Researcher: How does a binder grip a largely hydrophobic helical surface while also satisfying the polar groups along its rim? That is the problem posed by this site on a response regulator receiver domain-containing protein from Albimonas. The binder is a nanobody, and residues are numbered sequentially along each chain, with no antibody scheme.

Target: MTPIPLIALVDDDAPFLRAMESLMRALGWRAEGFSSAEGFLGSTARTEAACIVSDVQMPGMGGMELMRRLAAEGGGAPVILVTARTEARLDEEARAGGALCLLRKPVEPQALIDCVSRALDAA

Starting nanobody: QVQLVESGGGLVQAGGSLRLSCAASRRDSIILRMAWFRQAPGKEREFVAKIFWYSGYTTYGDSVKGRFTISRDKGKNTVYLQMDSLKPEDTAVYYCAAPAVSTGKSVFDLEEYWGQGTQVTVSS

Computed backbone of the complex, before any changes:
């Protein structure tokens, strides 16, 4: 039996972060929320997480920079980006940066579930 | 909106087997996991087994571990409880329960839905 995977959730919107944590736990996964990219990077979840869900725009380090930083480390977990921005070119930027998915807020629960499931299958 | 309908209960001799089914119908909702609980007369409701819908992970109550098996058929939106080596102590009303989240806006409100229950009676 493999260990239950950890989903790291990074978003400065506390109510949304809590909702994502609850959803992941209701799906049977472990979840740990971080209010900043810096908090995530300073934690053991940086190496433990099987999947990272991050907001694109946050105070300090944003999600694109977080993803780029993790890619530079060589072999980080799959990254799913979430954004309230509407610019169509963000899809290509996210893909070019290595994101598994880019999801637009308000996030549809099925879309998030599908992306996380794909991330866990790829890991 | 989720509706759960249990079936498969009945009378069986000790040592026998039964298979319970919980069929789910849903509108604008995503089922996250399904679970079986049971309640014998005069006793508190007891957790029996659960299965997480997407991952397939299962857990069992200590009193049924090794004798009961939970499984799912995603195509039929149905969960099964295979009950083997039945004992008189397994006599109870068995309930199916499922937490679900509504689709639409990104409001992740979880609501738990319950079936009406199905009677299992194990004679000695």
């Amino acid at each position: 039996m493999t260990p239950i995977p950890l989903i790291a959730l990074v978003d400065d919107d506390a109510p949304f972060l809590r909702a994502m944590e609850s959803l992941m736990r209701a799906l049977g996964w472990r979840a740990e929320g971080f209010s900043s990219a810096e908090g995530f990077l300073g934690s053991t979840a940086r190496t433990e997480a099987a999947c990272i869900v991050s907001d694109v725009q946050m105070p300090g380090m944003g999600g694109m920079e977080l993803m780029r930083r993790l890619a530079a480390e060589g072999g980080g977990a799959p990254v799913i980006l979430v954004t309230a921005r509407t610019e169509a070119r963000l899809d290509e930027e996210a893909r070019a940066g290595g994101a598994l998915c880019l999801l637009r807020k308000p996030v549809e629960p099925q879309a998030l579930i599908d992306c996380v499931s794909r991330a866990l299958d790829a890991a | 909106q989720v509706q759960l309908v249990e079936s498969g209960g009945g009378l069986v001799q000790a040592g026998g087997s039964l298979r319970l089914s919980c069929a789910a119908s849903r509108r604008d909702s995503i089922i996250l996991r399904m679970a079986w609980f049971r309640q014998a007369p005069g006793k508190e409701r007891e957790f029996v087994a659960k299965i997480f819908w997407y991952s397939g992970y299962t857990t069992y109550g200590d009193s049924v571990k090794g004798r009961f098996t939970i499984s799912r058929d995603k195509g039929k939106n149905t969960v099964y409880l295979q009950m083997d080596s039945l004992k008189p102590e397994d006599t109870a009303v068995y309930y199916c329960a499922a937490p679900a989240v509504s689709t639409g806006k990104s409001v992740f409100d979880l609501e738990e839905y319950w079936g009406q229950g199905t009677q299992v009676t194990v004679s000695s």

Modeller: Every structure and binding effect here is computed, and none is measured.

Researcher: Take p.Tyr57Arg in the binder's CDR2, where tyrosine rests against target Ile4.

Modeller: The modelled interaction gets stronger, and this design becomes the parent, the best so far and the base for further replacements. Arg57 keeps the Ile4 contact and adds a hydrogen bond to the target's Gly28 backbone, although binder Ser106 leaves target Pro106. Arginine probably suits this spot because its stem can pack while its tip donates hydrogen bonds.

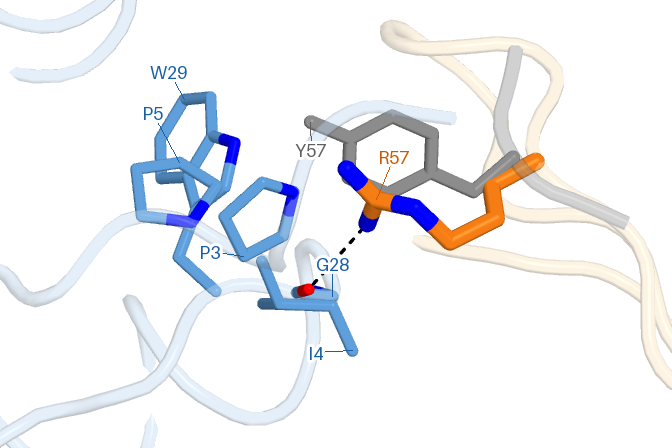
The binder's p.Tyr57Arg near target Ile4, Gly28 and Trp29, with the old side chain gray, the new one orange and target residues blue. The close-ups each come from a single predicted structure, whose polar contacts are dashed; the text counts only contacts that most of the models share.

Researcher: What about p.Gly104Arg in CDR3? In this parent the glycine only grazes target Glu108.

Modeller: The calculation is indifferent, so the parent stays. Binder Ser106 regains target Pro106, but Arg104 finds no lasting partner. A nearby opposite charge does not guarantee a salt bridge.

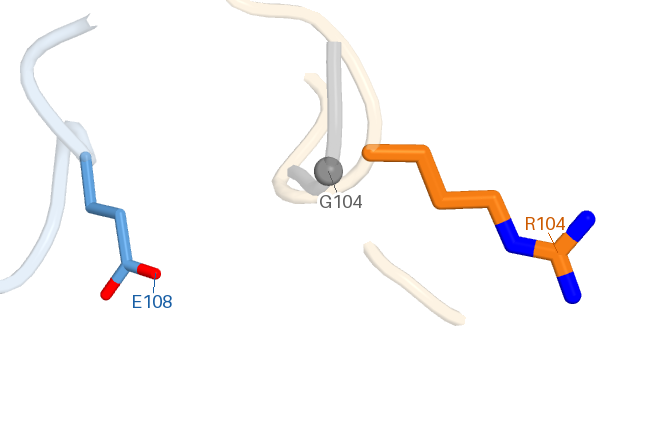
The binder's p.Gly104Arg with target Glu108.

Researcher: And p.Gly104Asp+p.Leu110Glu? Besides that glycine near Glu108, this replaces a CDR3 leucine lying against target Ser22.

Modeller: The pair is predicted to destabilize the complex and is dropped. Asp104 has no stable contact, and Glu110 just brushes target Ala26. Binder Tyr54 gains target Trp29 but loses its hydrogen bond to Gln110, while binder Leu32 leaves target Leu23 and Ala26. The added charges may unsettle the wider fit, though neither can be blamed alone.

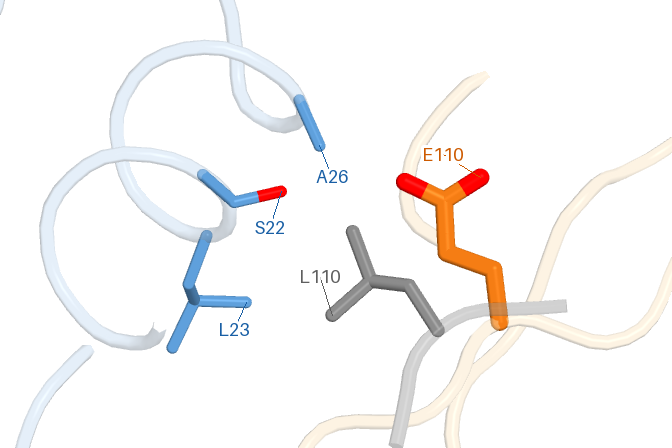
The binder's p.Leu110Glu with target Ser22, Leu23 and Ala26.

Researcher: In CDR3, Thr103 makes glancing contact with target Glu108. What does p.Thr103Ser do?

Modeller: The modelled interaction is essentially unchanged, and threonine stays. Ser103 does hydrogen-bond to Glu108, but such a bond may gain little over bonding to water.

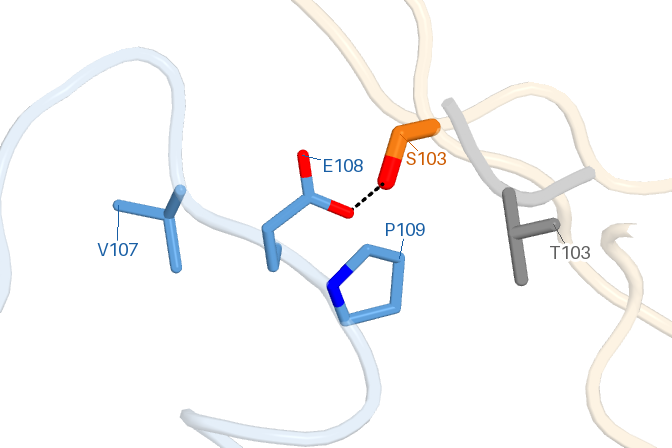
The binder's p.Thr103Ser with target Val107, Glu108 and Pro109.

Researcher: Consider p.Tyr54Trp in CDR2. The tyrosine sits against target Leu27 and Ile113 and hydrogen-bonds to Gln110.

Modeller: The calculation disfavors it, so we keep tyrosine. Trp54 preserves both hydrophobic contacts but loses the hydrogen bond, suggesting that the tyrosine hydroxyl is worth more here than a larger ring.

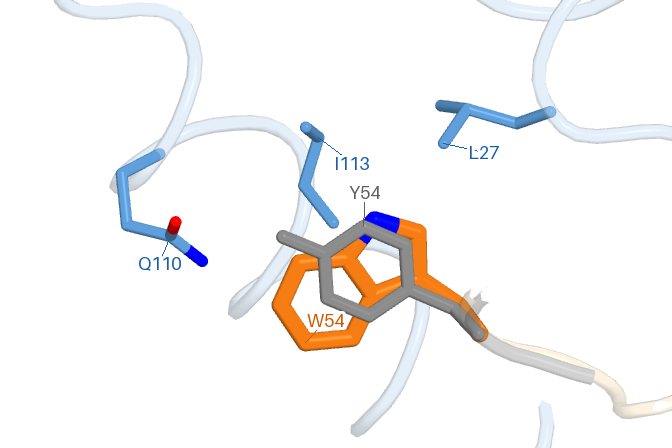
The binder's p.Tyr54Trp with target Leu27, Gln110 and Ile113.

Researcher: How does p.Arg57Glu fare, given that the arginine touches target Ile4 and bonds to the Gly28 backbone?

Modeller: The modelled interaction gets weaker, and arginine remains. Glu57 holds on to neither residue. Its shorter side chain ends in a carboxylate, which cannot donate a hydrogen bond to a backbone carbonyl, and that probably accounts for the loss.

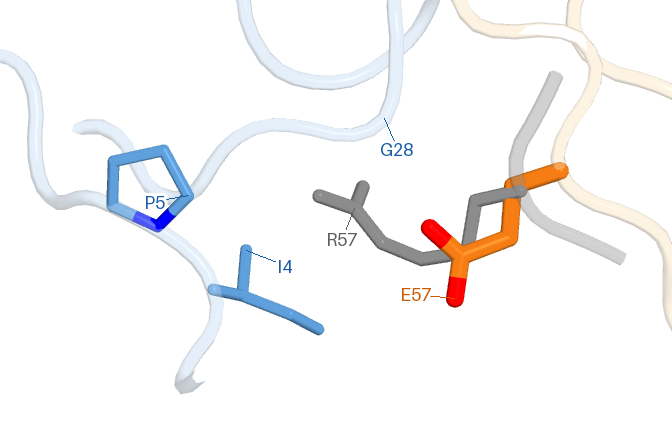
The binder's p.Arg57Glu with target Ile4, Pro5 and Gly28.

Researcher: Ser55 in CDR2 has no consistent contact with the target. What happens with p.Ser55Ile?

Modeller: It is predicted to stabilize the complex and joins the parent. Ile55 settles against target Gly28 and Trp29. Binder Arg57 now also packs against Gly28, and binder Ser106 returns to target Pro106. The likely benefit is that a nonpolar side chain covers loop surface that serine leaves unused.

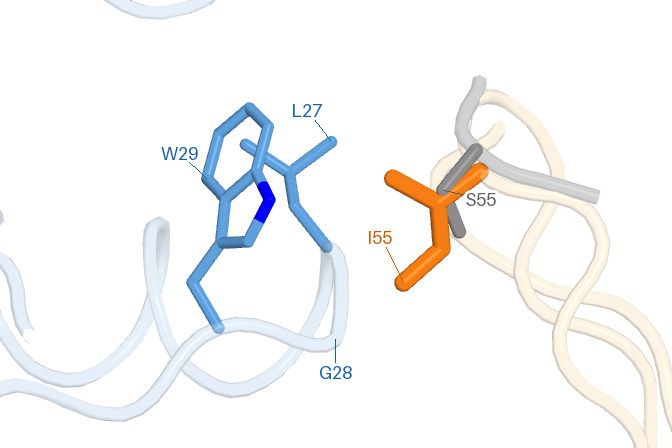
The binder's p.Ser55Ile with target Leu27, Gly28 and Trp29.

Researcher: What of p.Val101Tyr, at a CDR3 valine that leans on target Pro109?

Modeller: It is strongly disfavored by the calculation, so valine stays. No reliable binding arrangement emerges, which leaves no new contacts to interpret. One possibility is that the ring is too bulky for the space.

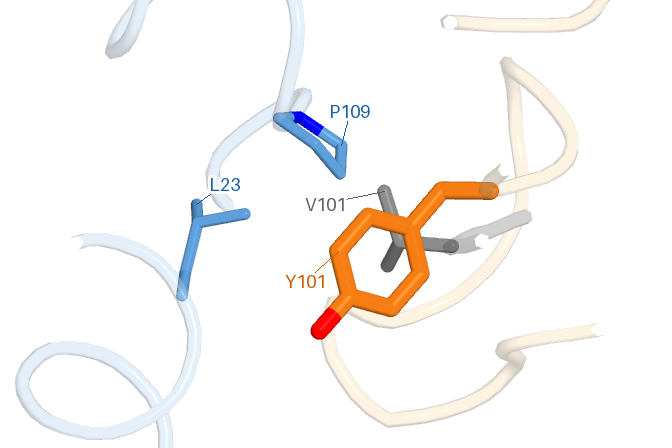
The binder's p.Val101Tyr with target Leu23 and Pro109.

Researcher: Take p.Arg33Gln+p.Ser106Thr. In this parent, Arg33 in CDR1 skims target Arg25 and Ala26, and Ser106 in CDR3 rests on target Pro106.

Modeller: Together they make the modelled interaction stronger, and both are carried forward. Gln33 packs against Ala26 and hydrogen-bonds to its backbone, while Thr106 touches Pro106 only lightly. A neutral amide may sit more comfortably than a positive charge near Arg25, but this design cannot divide the credit between the replacements.

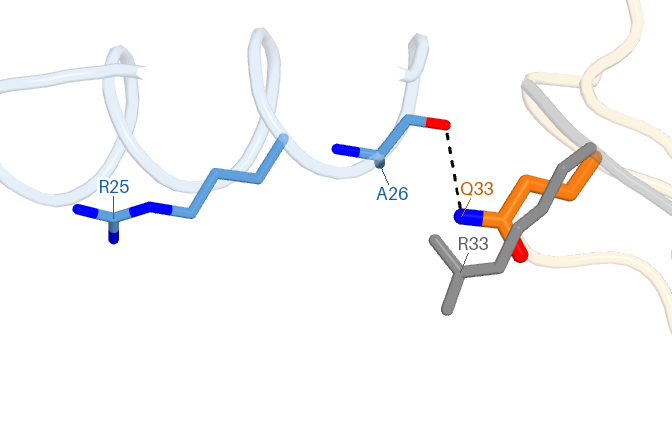
The binder's p.Arg33Gln with target Arg25 and Ala26.

Researcher: And p.Phe52Thr+p.Arg57Ile in CDR2? Phe52 covers target Ala26, Leu27 and Gly28, while Arg57 lies against Ile4 and Gly28 and makes its backbone bond.

Modeller: The modelled interaction gets much weaker, and the parent stands. Thr52 retains Leu27 and Gly28 but misses Ala26. Ile57 only grazes Ile4 and Gly28, with no hydrogen bond, and binder Val101 loses a contact with target Leu23. Both shorter side chains give up interactions, so both may contribute.

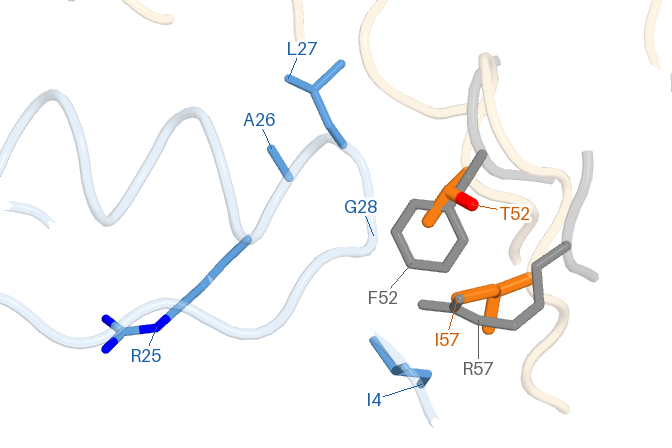
The binder's p.Phe52Thr+p.Arg57Ile with target Ile4, Ala26, Leu27 and Gly28.

Researcher: What about p.Gln33Val, where glutamine both packs against target Ala26 and bonds to its backbone?

Modeller: This is predicted to destabilize the complex, so glutamine is retained. Val33 scarcely reaches Ala26, and its side chain cannot hydrogen-bond. The position appears to want both reach and a well-placed donor.

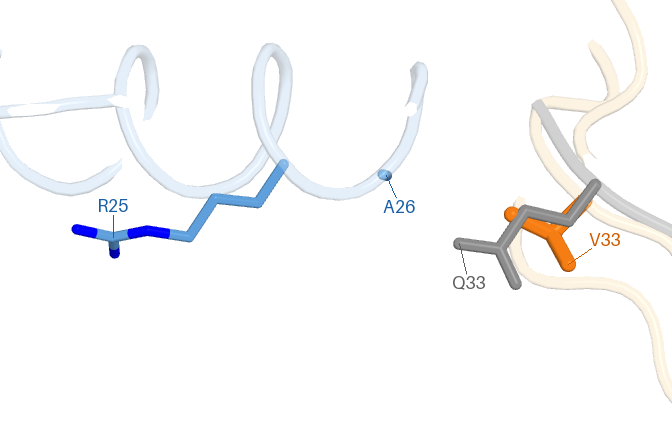
The binder's p.Gln33Val with target Arg25 and Ala26.

Researcher: Consider p.Phe52Leu+p.Gly104His. The ring spans target Ala26 to Gly28, and in the current parent the glycine's backbone hydrogen-bonds to target Glu108.

Modeller: The calculation heavily disfavors the pair, and neither is kept. Leu52 contacts only Gly28, and His104 has no steady partner. Binder Arg57 also loses its packing and bond at Gly28, and binder Val101 leaves target Leu23. The ring may help position its neighbours, though the histidine could share the blame.

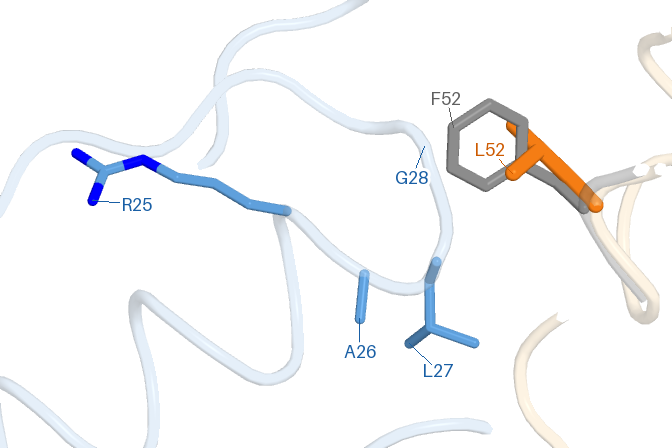
The binder's p.Phe52Leu with target Ala26, Leu27 and Gly28.

Researcher: How about p.Phe108Tyr+p.Leu110Arg in CDR3? Binder Phe108 nestles among target Phe16, Ala19, Met20, Leu23, Val107, Pro109 and Leu112, and Leu110 lies against Ser22.

Modeller: The modelled interaction weakens, leaving the parent in place. Tyr108 keeps only Phe16 and Ala19, and Arg110 lies against Ala26 instead of Ser22. A hydroxyl is costly to bury in a nonpolar pocket, which could explain the ring's lost contacts, but the arginine's effect is not separated out.

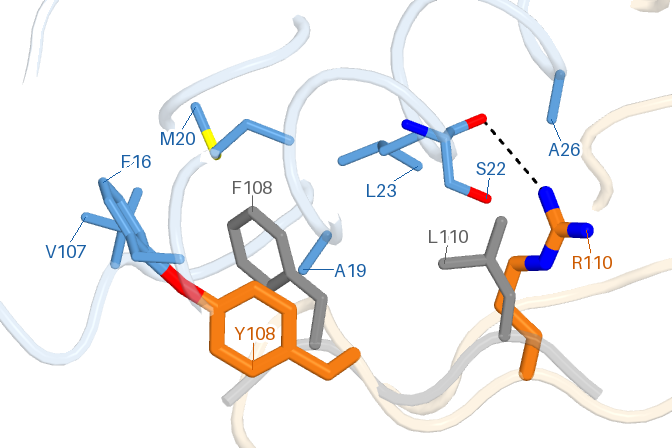
The binder's p.Phe108Tyr+p.Leu110Arg with target Phe16, Ala19, Met20, Ser22, Leu23 and Ala26.

Researcher: What does p.Phe52Ile do by itself, replacing the ring over target Ala26, Leu27 and Gly28?

Modeller: It is disfavored by the calculation, and phenylalanine stays. Ile52 holds Leu27 and Gly28 but loses Ala26. Binder Ile55 comes off target Gly28 and Trp29, and binder Val101 off target Leu23. Hydrophobicity alone seems insufficient, and the broad, flat ring probably supports the surrounding fit.

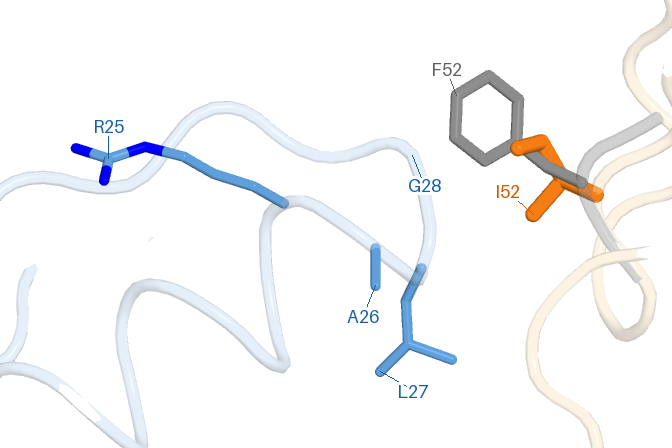
The binder's p.Phe52Ile with target Ala26, Leu27 and Gly28.

Researcher: Pro99 in CDR3 makes no persistent target contact. How does p.Pro99Leu fare?

Modeller: The calculation favors it, making this design the parent. Leu99 only brushes target Ala26, so the contacts hardly explain the gain. Removing proline's backbone constraint might let the loop settle differently.

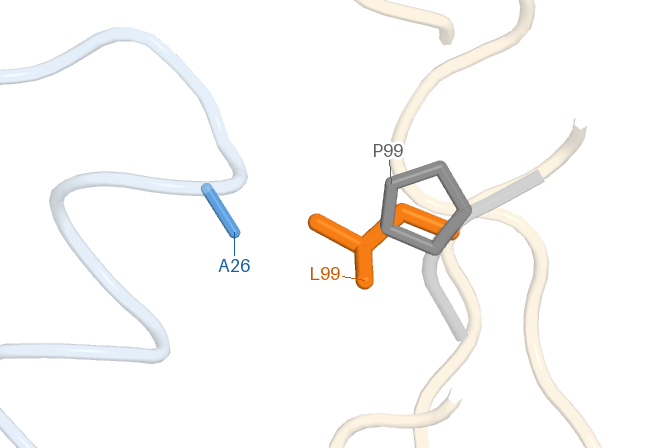
The binder's p.Pro99Leu with target Ala26.

Researcher: Take p.Arg57Tyr+p.Leu110Pro. Arg57 engages target Ile4 and Gly28, including the backbone bond, and Leu110 rests on target Ser22.

Modeller: The pair is predicted to destabilize the complex greatly and is set aside. Tyr57 keeps Ile4 but gives up Gly28, and Pro110 has no stable contact. Arginine already outperforms tyrosine at 57 in the earlier prediction, so the reversal probably contributes, and proline may also distort CDR3.

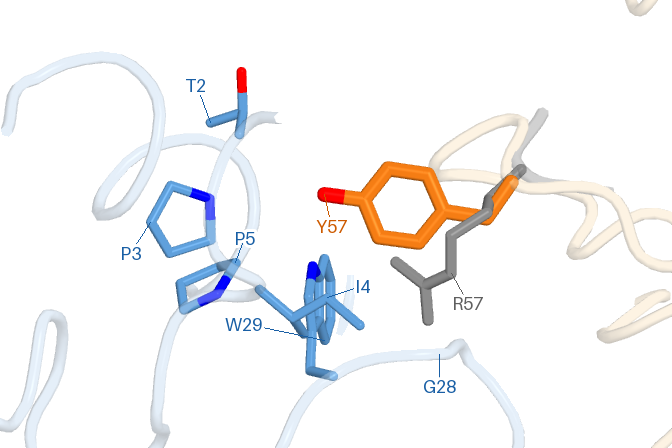
The binder's p.Arg57Tyr with target Ile4, Gly28 and Trp29.

Researcher: And p.Phe52Asn+p.Gly104Leu, replacing the ring over target Ala26 to Gly28 and the glycine whose backbone bonds to target Glu108?

Modeller: The modelled interaction gets weaker, so the parent is unchanged. Asn52 touches only Leu27, and Leu104 makes no lasting contact. Reduced coverage at 52 fits the other replacements there, but the loss cannot be assigned to one position.

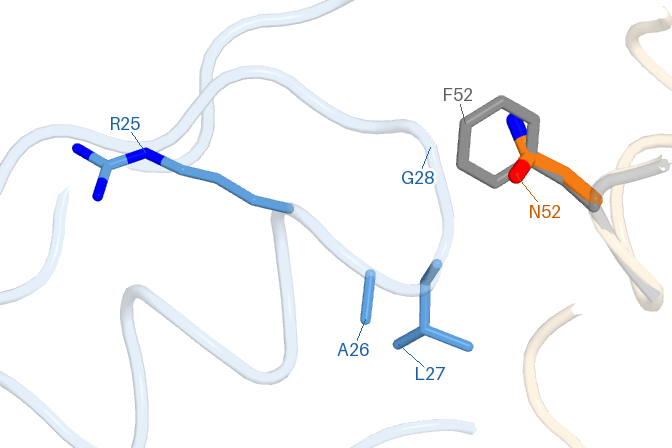
The binder's p.Phe52Asn with target Ala26, Leu27 and Gly28.

Researcher: Which design comes out best overall?

Modeller: The one carrying p.Arg33Gln+p.Ser55Ile+p.Tyr57Arg+p.Pro99Leu+p.Ser106Thr. Its modelled interaction is much stronger than the starting nanobody's, and its interface is confidently predicted.

Final nanobody: QVQLVESGGGLVQAGGSLRLSCAASRRDSIILQMAWFRQAPGKEREFVAKIFWYIGRTTYGDSVKGRFTISRDKGKNTVYLQMDSLKPEDTAVYYCAALAVSTGKTVFDLEEYWGQGTQVTVSS

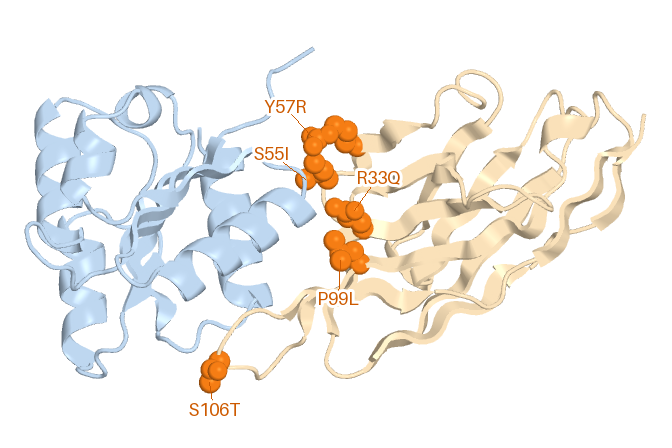
The whole final complex, with the target pale blue, the binder pale orange and side chains that differ from the start as orange spheres.

Researcher: So what does this target want from a binder?

Modeller: The predictions favor close nonpolar packing bordered by well-placed hydrogen bonds. Binder Phe108 fills the hydrophobic pocket, compact Val101 meets target Leu23 and Pro109, and binder Ile30 and Leu32 cover neighbouring helical surface. In CDR2, they favor an aromatic ring at 52 over target Ala26 to Gly28, and a nonpolar isoleucine at 55 against Gly28 and Trp29.

For polar contacts, they favor binder Gln33 and Arg57, which reach the target backbone at Ala26 and Gly28, and Tyr54, which bonds to target Gln110. Leucine is preferred to proline at binder position 99, for unclear reasons, and no replacement tried improves on Gly104 or Leu110.

The predictions argue against shrinking the side chain at 52, putting a bulky ring at 101, or giving up the hydrogen bonds at 33, 54 and 57. With less certainty, because the evidence comes from paired replacements, they also discourage a hydroxyl on the ring at 108 and a charge or proline at 110.